The target is 2'-5' RNA ligase.

Target sequence: MNTNYEVSEALFDYLLVVNPDVVVSKDVNRIRQFIATSLKDAAAITAPVYIPLFRSEFPQRFEDDFIDMVEAIAKRQSGFAIYTSRLEALKHADGRQSICVNVANPKPLMELHKSIMQCFDLKPQHFKPYMTVARGLDDAAIAKVLPALTQRLFVRSFNCHCLTLMRRPVTGGKYERVRDIVFGDIEHMTGSLFNYAA

Starting nanobody, numbered sequentially rather than by an antibody scheme: QVQLVESGGGVVQPGRSLRLSCAASGFTLLLYILGWYRQAPGKQRELVASITSVSGRKNYADSVKGRFTISRDNSKNTMYLQMNSLKPEDTAVYYCAKFDPQESGPLDVYWGQGTQVTVSS

Here is the predicted structure of the unmutated complex.
């Protein structure tokens, strides 16, 4: 086994996400504007609103094989509803915090994440689905905006019927959409008792 | 543990053929990529050919397209590189490599020991 290795090819940052619907996206962006105003920071968060599911860095020549694997998973996946309930703060290892919308019924996304991890023989750990509202906040910023936000419920729902793969150079920058990967189901149940079994 | 063992290198005249083998063991991944790389003296290690685990998609460096063929026999857990119409420019140490994607980070890369290919008159 070679333990001192270096990848000789340029790597790309691949991100697999769930996109919320337009209504949820607009509501998240409204909260982003509140935070920007409250912190007197003119720079608004301009990244799309999504739930990250899996991120990996690999050469572009692996892209088609990764897409084929995700497509095989998605083909066997039925659509499901995603529910949100509130805003939360999440603290990161670097001491900075994010404000996120929670996923109240995380199990279907956890199972998708597990299936993708198994393709790489990786054990899923510490996976929590959420939508990022703001990131990189210090303690002072959190103290200023979080009390008003935690009094606010964010009760929404939207249907998940596809995954979106995005790509950027590992040097950073804007993600570009590569592929929408549609689930194999045609139908979801509205108001069904099955939706509450989770 | 991952082990990659190359064989089949040697000294040949231009225009002749060689077949490299890479015997692989110690992994059962569903998604991985195997490849052949080569390194000539004084140059960086470069991709020659790769093959994916699921779709079997193949990729070749422009300099070897039409002359080299990568293949895999899953029953033997062995990857091959058929090298036809060899040129002096193909002289290098050839390495088998396995690429393991990681969550939120760069690949782990496993290299074999290398096998010398020398093309000279």

All structures and binding outcomes here are computed predictions, not measurements.

## Round 1: S50M + E103I

Problem: Is the S50M + E103I variant predicted to bind more strongly than the starting design?

Solution: No, it is predicted to bind more weakly. The binder trades polar side chains in CDR2 and CDR3 for hydrophobic ones. Neither design docks reliably, so contacts cannot explain the loss. The start remains the parent, the best design so far.

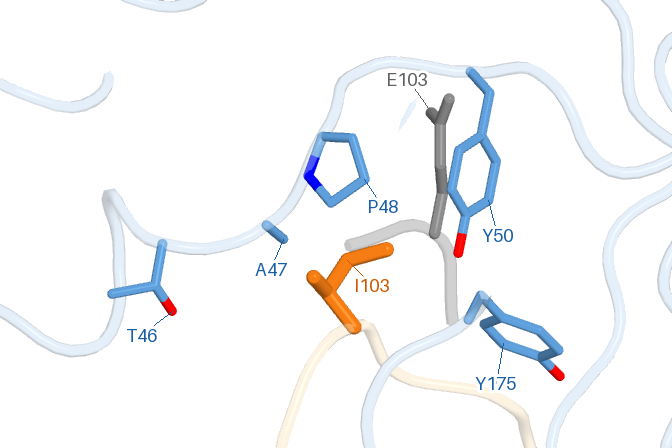
E103I near target T46, P48, Y50 and Y175, with the old binder laid onto the new pose (old side chain gray, new orange, target residues blue). Dashes in these pictures mark polar contacts in a single prediction; the discussion ignores those that don't recur across predictions.

## Round 2: V109N

Problem: Should V109N be considered a downgrade from the parent?

Solution: Yes, a predicted downgrade. A small hydrophobic CDR3 residue becomes a polar amide. The binder's placement is uncertain before and after, leaving the cause open. The parent stays.

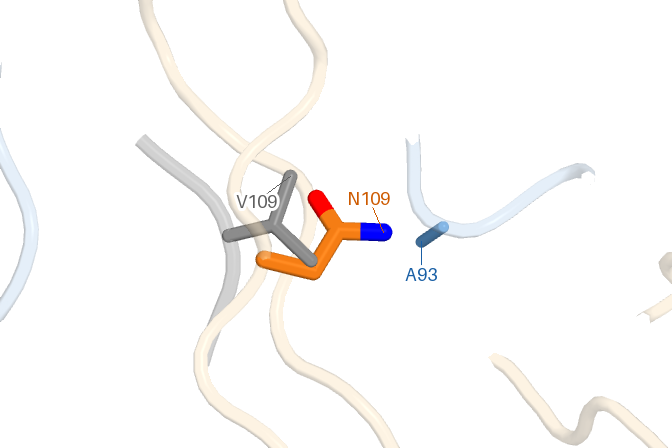
V109N near target A93, with the old binder laid onto the new pose.

## Round 3: D108W

Problem: Would D108W hurt the binder's grip on the target?

Solution: No, binding is expected to hold steady. The parent has no dependable placement, while the variant rests its new CDR3 tryptophan against target N2. That contact brings no clear advantage, and the replacement is dropped.

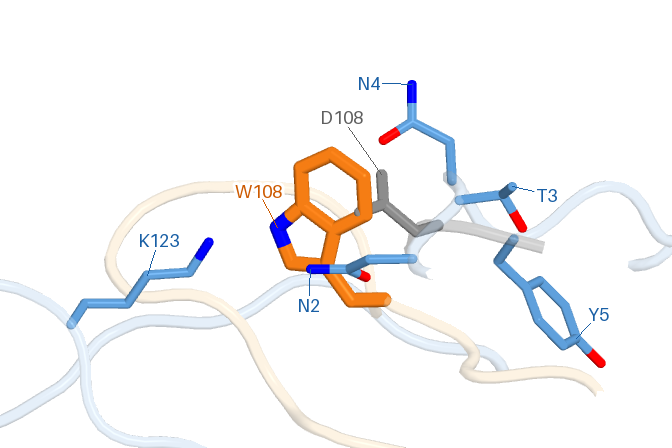
D108W beside target N2, T3, N4, Y5 and K123.

## Round 4: T52N + E103Y

Problem: Is T52N + E103Y predicted to bind the target more strongly?

Solution: Yes, predicted binding is far stronger. The binder now takes a well-defined position. In CDR2, N52 hydrogen-bonds to both the side chain and backbone of target D65. In CDR3, Y103 lies against target F54, H113, M117 and Q125.

An amide can donate hydrogen bonds to aspartate, and an aromatic ring plausibly suits that partly hydrophobic patch better than charged glutamate. Neither replacement is tested alone, and both enter the new parent.

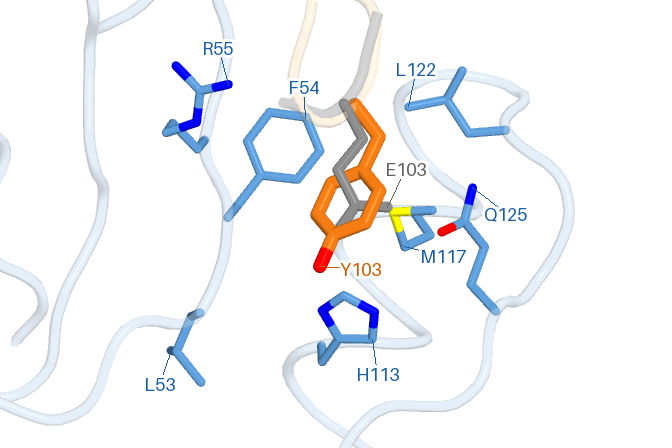
E103Y among target F54, H113, M117 and Q125.

## Round 5: L31P + F99K

Problem: Does L31P + F99K count as a downgrade?

Solution: Yes, a large predicted downgrade. In the parent, L31 of CDR1 nestles against target M69, I73, C119 and F120 and shares a backbone hydrogen bond with C119. F99 of CDR3 meets target Y5 and F62. The variant no longer docks reliably.

Proline lacks a backbone NH, and lysine brings charge to an aromatic surface, so either could be responsible. Neither is kept.

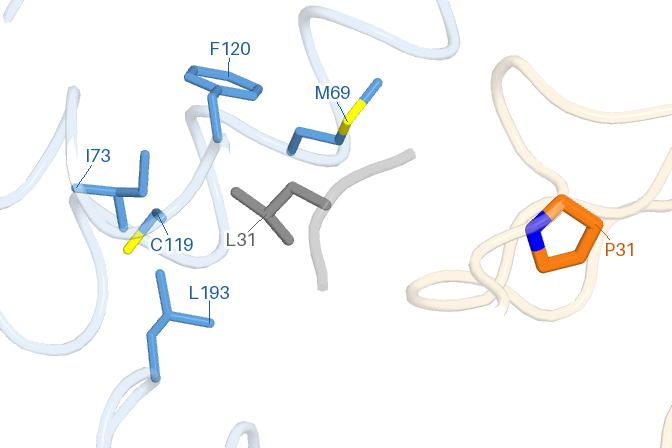
L31P near target M69, I73, C119 and F120, with the variant laid onto the earlier design's pose.

## Round 6: S104N + D108K

Problem: Would S104N + D108K weaken the binder's hold?

Solution: No, it is predicted to improve it. Binder position 104 bonds to target R55 through its backbone with either side chain. Binder D108 has no consistent partner, K108 only grazes target N4, and binder P106 loses contact with target L11. These small CDR3 shifts do not explain the gain. The pair is carried forward.

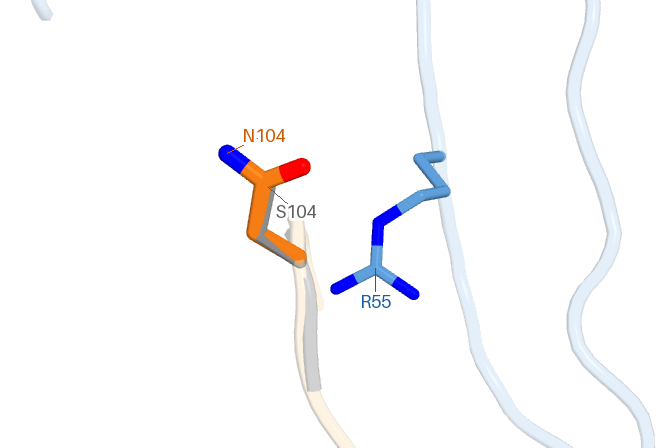
S104N beside target R55.

## Round 7: P101A + G105L

Problem: Is stronger binding predicted for P101A + G105L?

Solution: No, predicted binding is comparable. In CDR3, P101 touches target F66 and F120, whereas the smaller alanine reaches only F120. Binder L105 keeps glycine's backbone hydrogen bond with target E57, which needs no particular side chain. Binder N104 adds a bond to target R55, and binder P106 regains target L11, without net benefit. The parent stays.

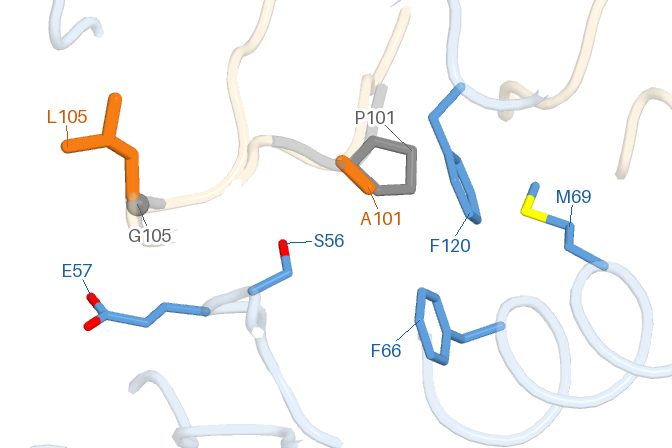
P101A + G105L with target S56, E57, F66, M69 and F120.

## Round 8: L30R + G105Q

Problem: Is L30R + G105Q a step down from the parent?

Solution: No, it is modelled as a lateral move. L30 in CDR1 has no regular partner, and arginine there sits near the likewise positive target R76. Binder Q105 preserves the backbone bond with target E57. Binder P101, N104 and P106 gain contacts with target M69, R55 and L11, respectively, perhaps offsetting some repulsion. Neither replacement is retained.

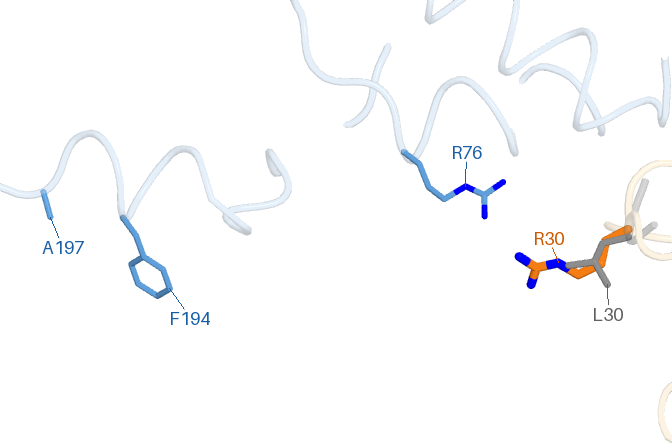
L30R near target R76, F194 and A197.

## Round 9: N52Y + G105H

Problem: Would N52Y + G105H loosen the binder's grip?

Solution: Yes, it is predicted to weaken binding greatly. Tyrosine leans on target D65 without asparagine's hydrogen bonds. Binder L31 and I33 both lose target M69, and L31 also loses target I73, suggesting that the bulky ring displaces CDR1.

Binder H105 keeps the backbone bond with target E57 and its neighbours gain contacts, so position 52 is the likelier cause, though it is not isolated. The parent stays.

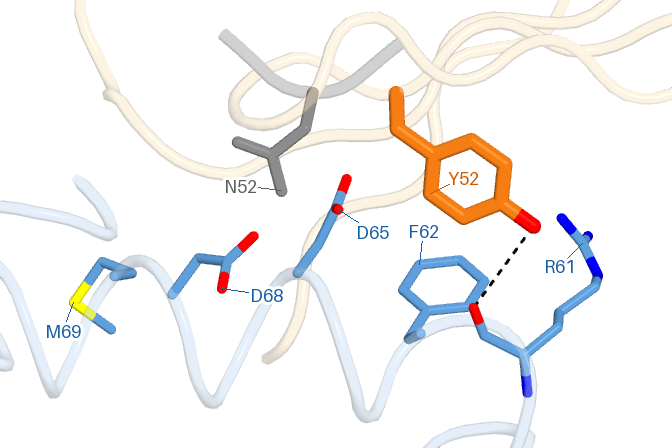
N52Y among target R61, F62, D65, D68 and M69.

## Round 10: N52P

Problem: Is the N52P variant predicted to bind more tightly?

Solution: No, its computed binding is weaker. Proline still touches target D65, but it cannot donate hydrogen bonds, and those made by asparagine disappear. This lone replacement suggests that polar pairing matters here beyond simple contact. The binder keeps N52.

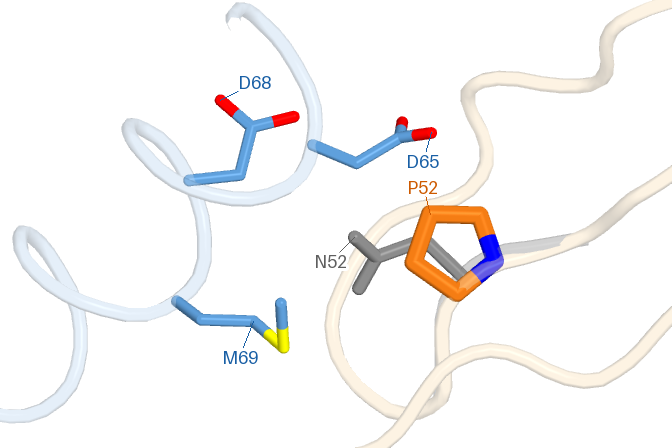
N52P beside target D65, D68 and M69.

## Round 11: L31Y + N52R

Problem: Should L31Y + N52R be regarded as a downgrade?

Solution: Yes, the predicted loss is large. Binder Y31 only skims target M69, R76 and C119, giving up leucine's close fit. Binder R52 exchanges asparagine's hydrogen bonds for salt bridges with target D64 and D65.

Binder Y32 gains target F120 and D121, but binder S55 and R57 lose interactions with target D68, and framework L47 loses target R61. The larger side chains may unsettle the interface despite the favorable charge pairing. Both are discarded.

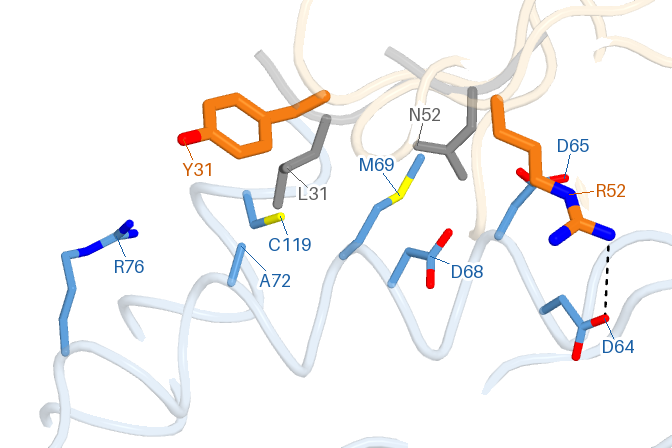
L31Y + N52R with target D64, D65, M69, R76 and C119.

## Round 12: N52Q + G105Y

Problem: Would N52Q + G105Y hurt binding?

Solution: Yes, it is expected to weaken it. Binder Q52 touches target D65 and M69 without the hydrogen bonds, and binder V54 loses M69. Binder Y105 retains the backbone bond with target E57. Glutamine is only one methylene longer than asparagine, so the amide's reach seems to matter, although the tyrosine could contribute. The parent is unchanged.

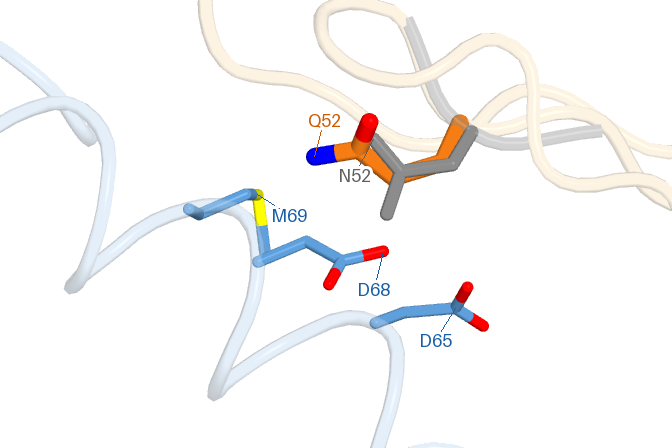
N52Q beside target D65, D68 and M69.

## Round 13: P101I + K108W

Problem: Is P101I + K108W predicted to strengthen binding?

Solution: No, modelled binding is about the same. Binder I101 adds target F54 and F58 to proline's partners, F66 and F120. Binder W108 lies against target N2 and T3, where lysine only brushes N4. A broader contact surface need not make a better design, and the pair is set aside.

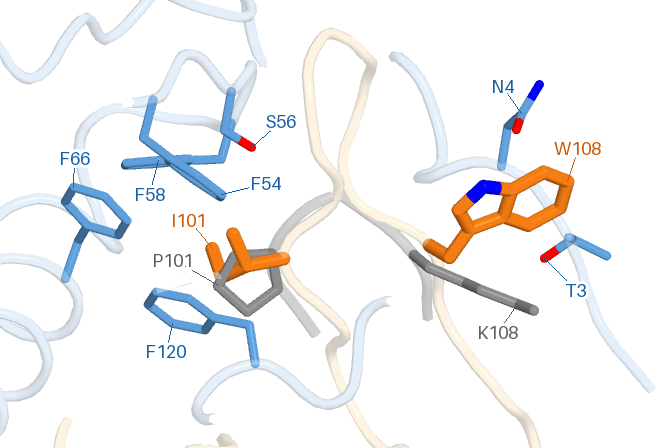
P101I + K108W with target T3, N4, F54, F58, F66 and F120.

## Round 14: L29A

Problem: Is L29A a downgrade from the parent?

Solution: No, a predicted upgrade. L29 in CDR1 makes no lasting contact, whereas alanine sits against target F120 and D121. Binder T28 gains a hydrogen bond to target D121, and binder L30 a backbone bond with target C119. The smaller side chain probably lets the loop settle closer to the end of this target helix. A29 joins the parent.

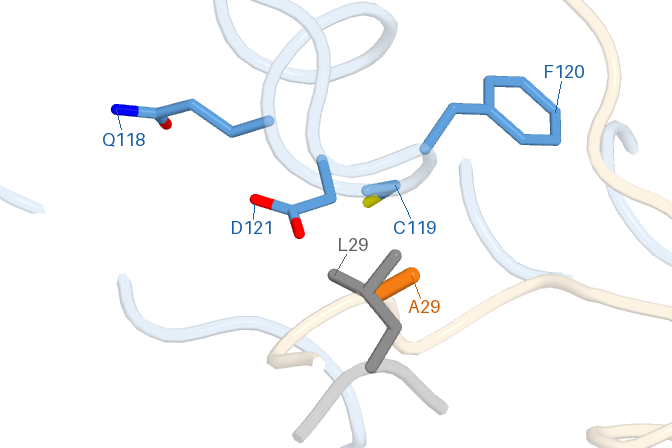
L29A beside target Q118, C119, F120 and D121.

## Round 15: R57S

Problem: Would R57S cost the binder some of its grip?

Solution: Yes, predicted binding weakens. R57 in CDR2 lies along target D64 and forms a salt bridge with target D68. Short, neutral serine makes only glancing contact with target D65 and D68. This acidic helix appears to favor arginine's reach and positive charge, and R57 stays.

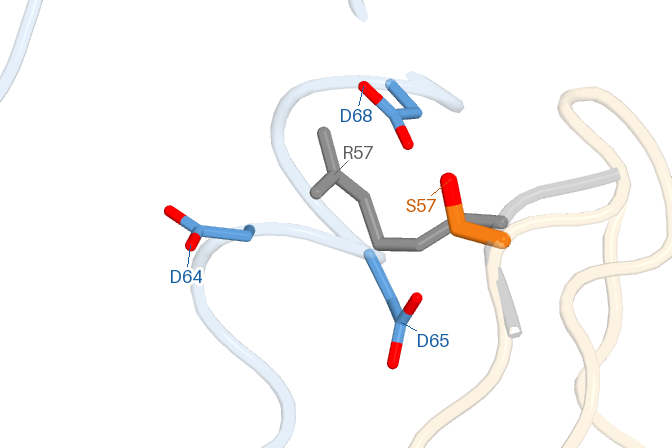
R57S near target D64, D65 and D68.

## Round 16: G105K + L107V

Problem: Is G105K + L107V predicted to bind more strongly?

Solution: No, the prediction is comparable. Both CDR3 positions keep their backbone bonds with target E57. Valine retains target Y5 and F58 but falls short of F62, which leucine reaches. The preserved bonds, with added contacts from binder N104 and P106, may cushion that loss. The parent stays.

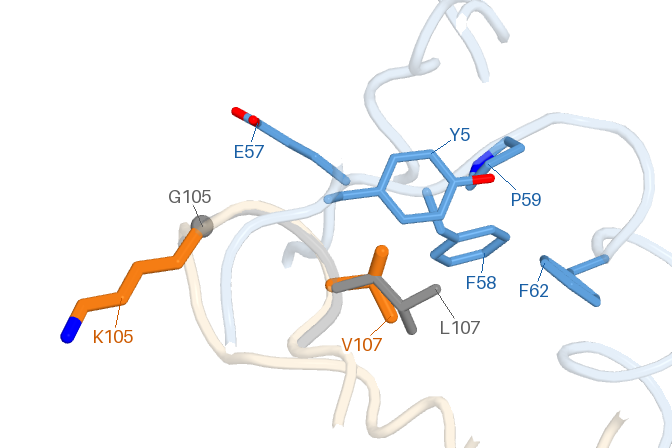
G105K + L107V with target Y5, E57, F58, P59 and F62.

## Round 17: F99L + Y110T

Problem: Should F99L + Y110T be considered a step down?

Solution: No, it is a predicted step up. In CDR3, L99 keeps phenylalanine's contact with target F62 but gives up Y5. Binder Y110 scarcely reaches target N2, and threonine has no consistent partner.

Binder L47 gains target F62, and binder R57 gains target D65. Less bulk may let the binder seat better, but neither replacement can take sole credit. Both are carried forward.

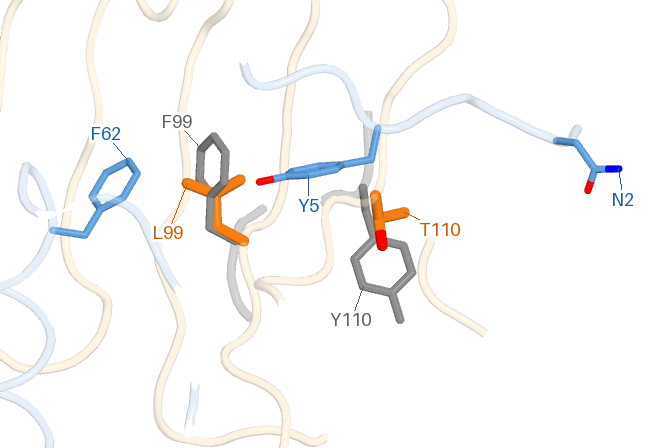
F99L + Y110T near target N2, Y5 and F62.

## Round 18: V54D + P101F

Problem: Would V54D + P101F hurt the binder's hold on the target?

Solution: No, computed binding holds steady. Binder F101 adds target F58, F62 and M69 to proline's contacts. In CDR2, V54 rests on target M69 and A72, whereas aspartate only grazes A72 and the negatively charged D68.

Framework R45 gains a salt bridge with target E6, while CDR1 contacts shift and binder T28 loses its bond to target D121. Gains and losses may cancel. The parent stays.

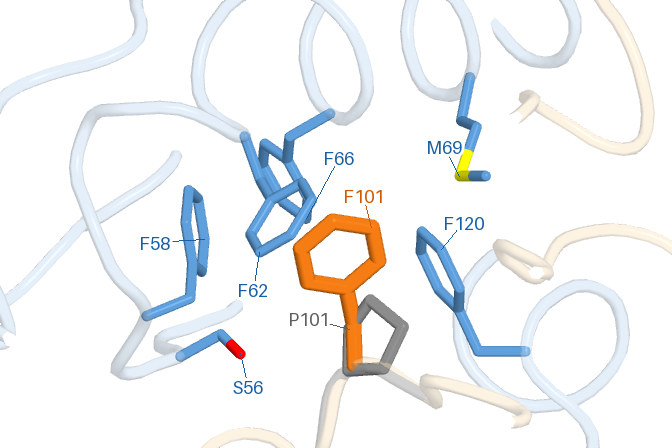
P101F among target F58, F62, F66, M69 and F120.

## What the target wants

The best design is the round 17 variant, predicted to bind far better than the start. It carries L29A + T52N + F99L + E103Y + S104N + D108K + Y110T.

Final sequence: QVQLVESGGGVVQPGRSLRLSCAASGFTALLYILGWYRQAPGKQRELVASINSVSGRKNYADSVKGRFTISRDNSKNTMYLQMNSLKPEDTAVYYCAKLDPQYNGPLKVTWGQGTQVTVSS

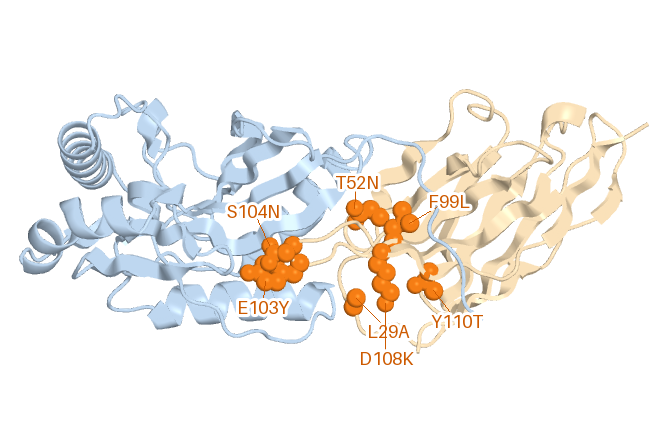
The final complex, with the target pale blue, the binder pale orange and side chains that differ from the start as orange spheres.

Along the target's acidic helix, the predictions favor well-placed polar partners from CDR2: asparagine at 52 for target D65, and arginine at 57 for target D68. In CDR1, they favor a small residue at 29 and leucine at 31, against the hydrophobic surface around target M69, I73, C119 and F120.

In CDR3, the favored design sets aromatic Y103 against target F54 and M117, and leucines 99 and 107 against target F62, though these positions are only varied in pairs. Binder positions 104, 105 and 107 hold the target strand at R55 and E57 through backbone bonds. Position 105 accepts varied side chains, and 101 accepts hydrophobic ones of several sizes.

The predictions argue against giving up N52's hydrogen bonds or shortening R57 to serine. On paired evidence, they also discourage proline or tyrosine at binder position 31 and lysine at 99. Overall, they favor side chains that fit while preserving their neighbours' contacts.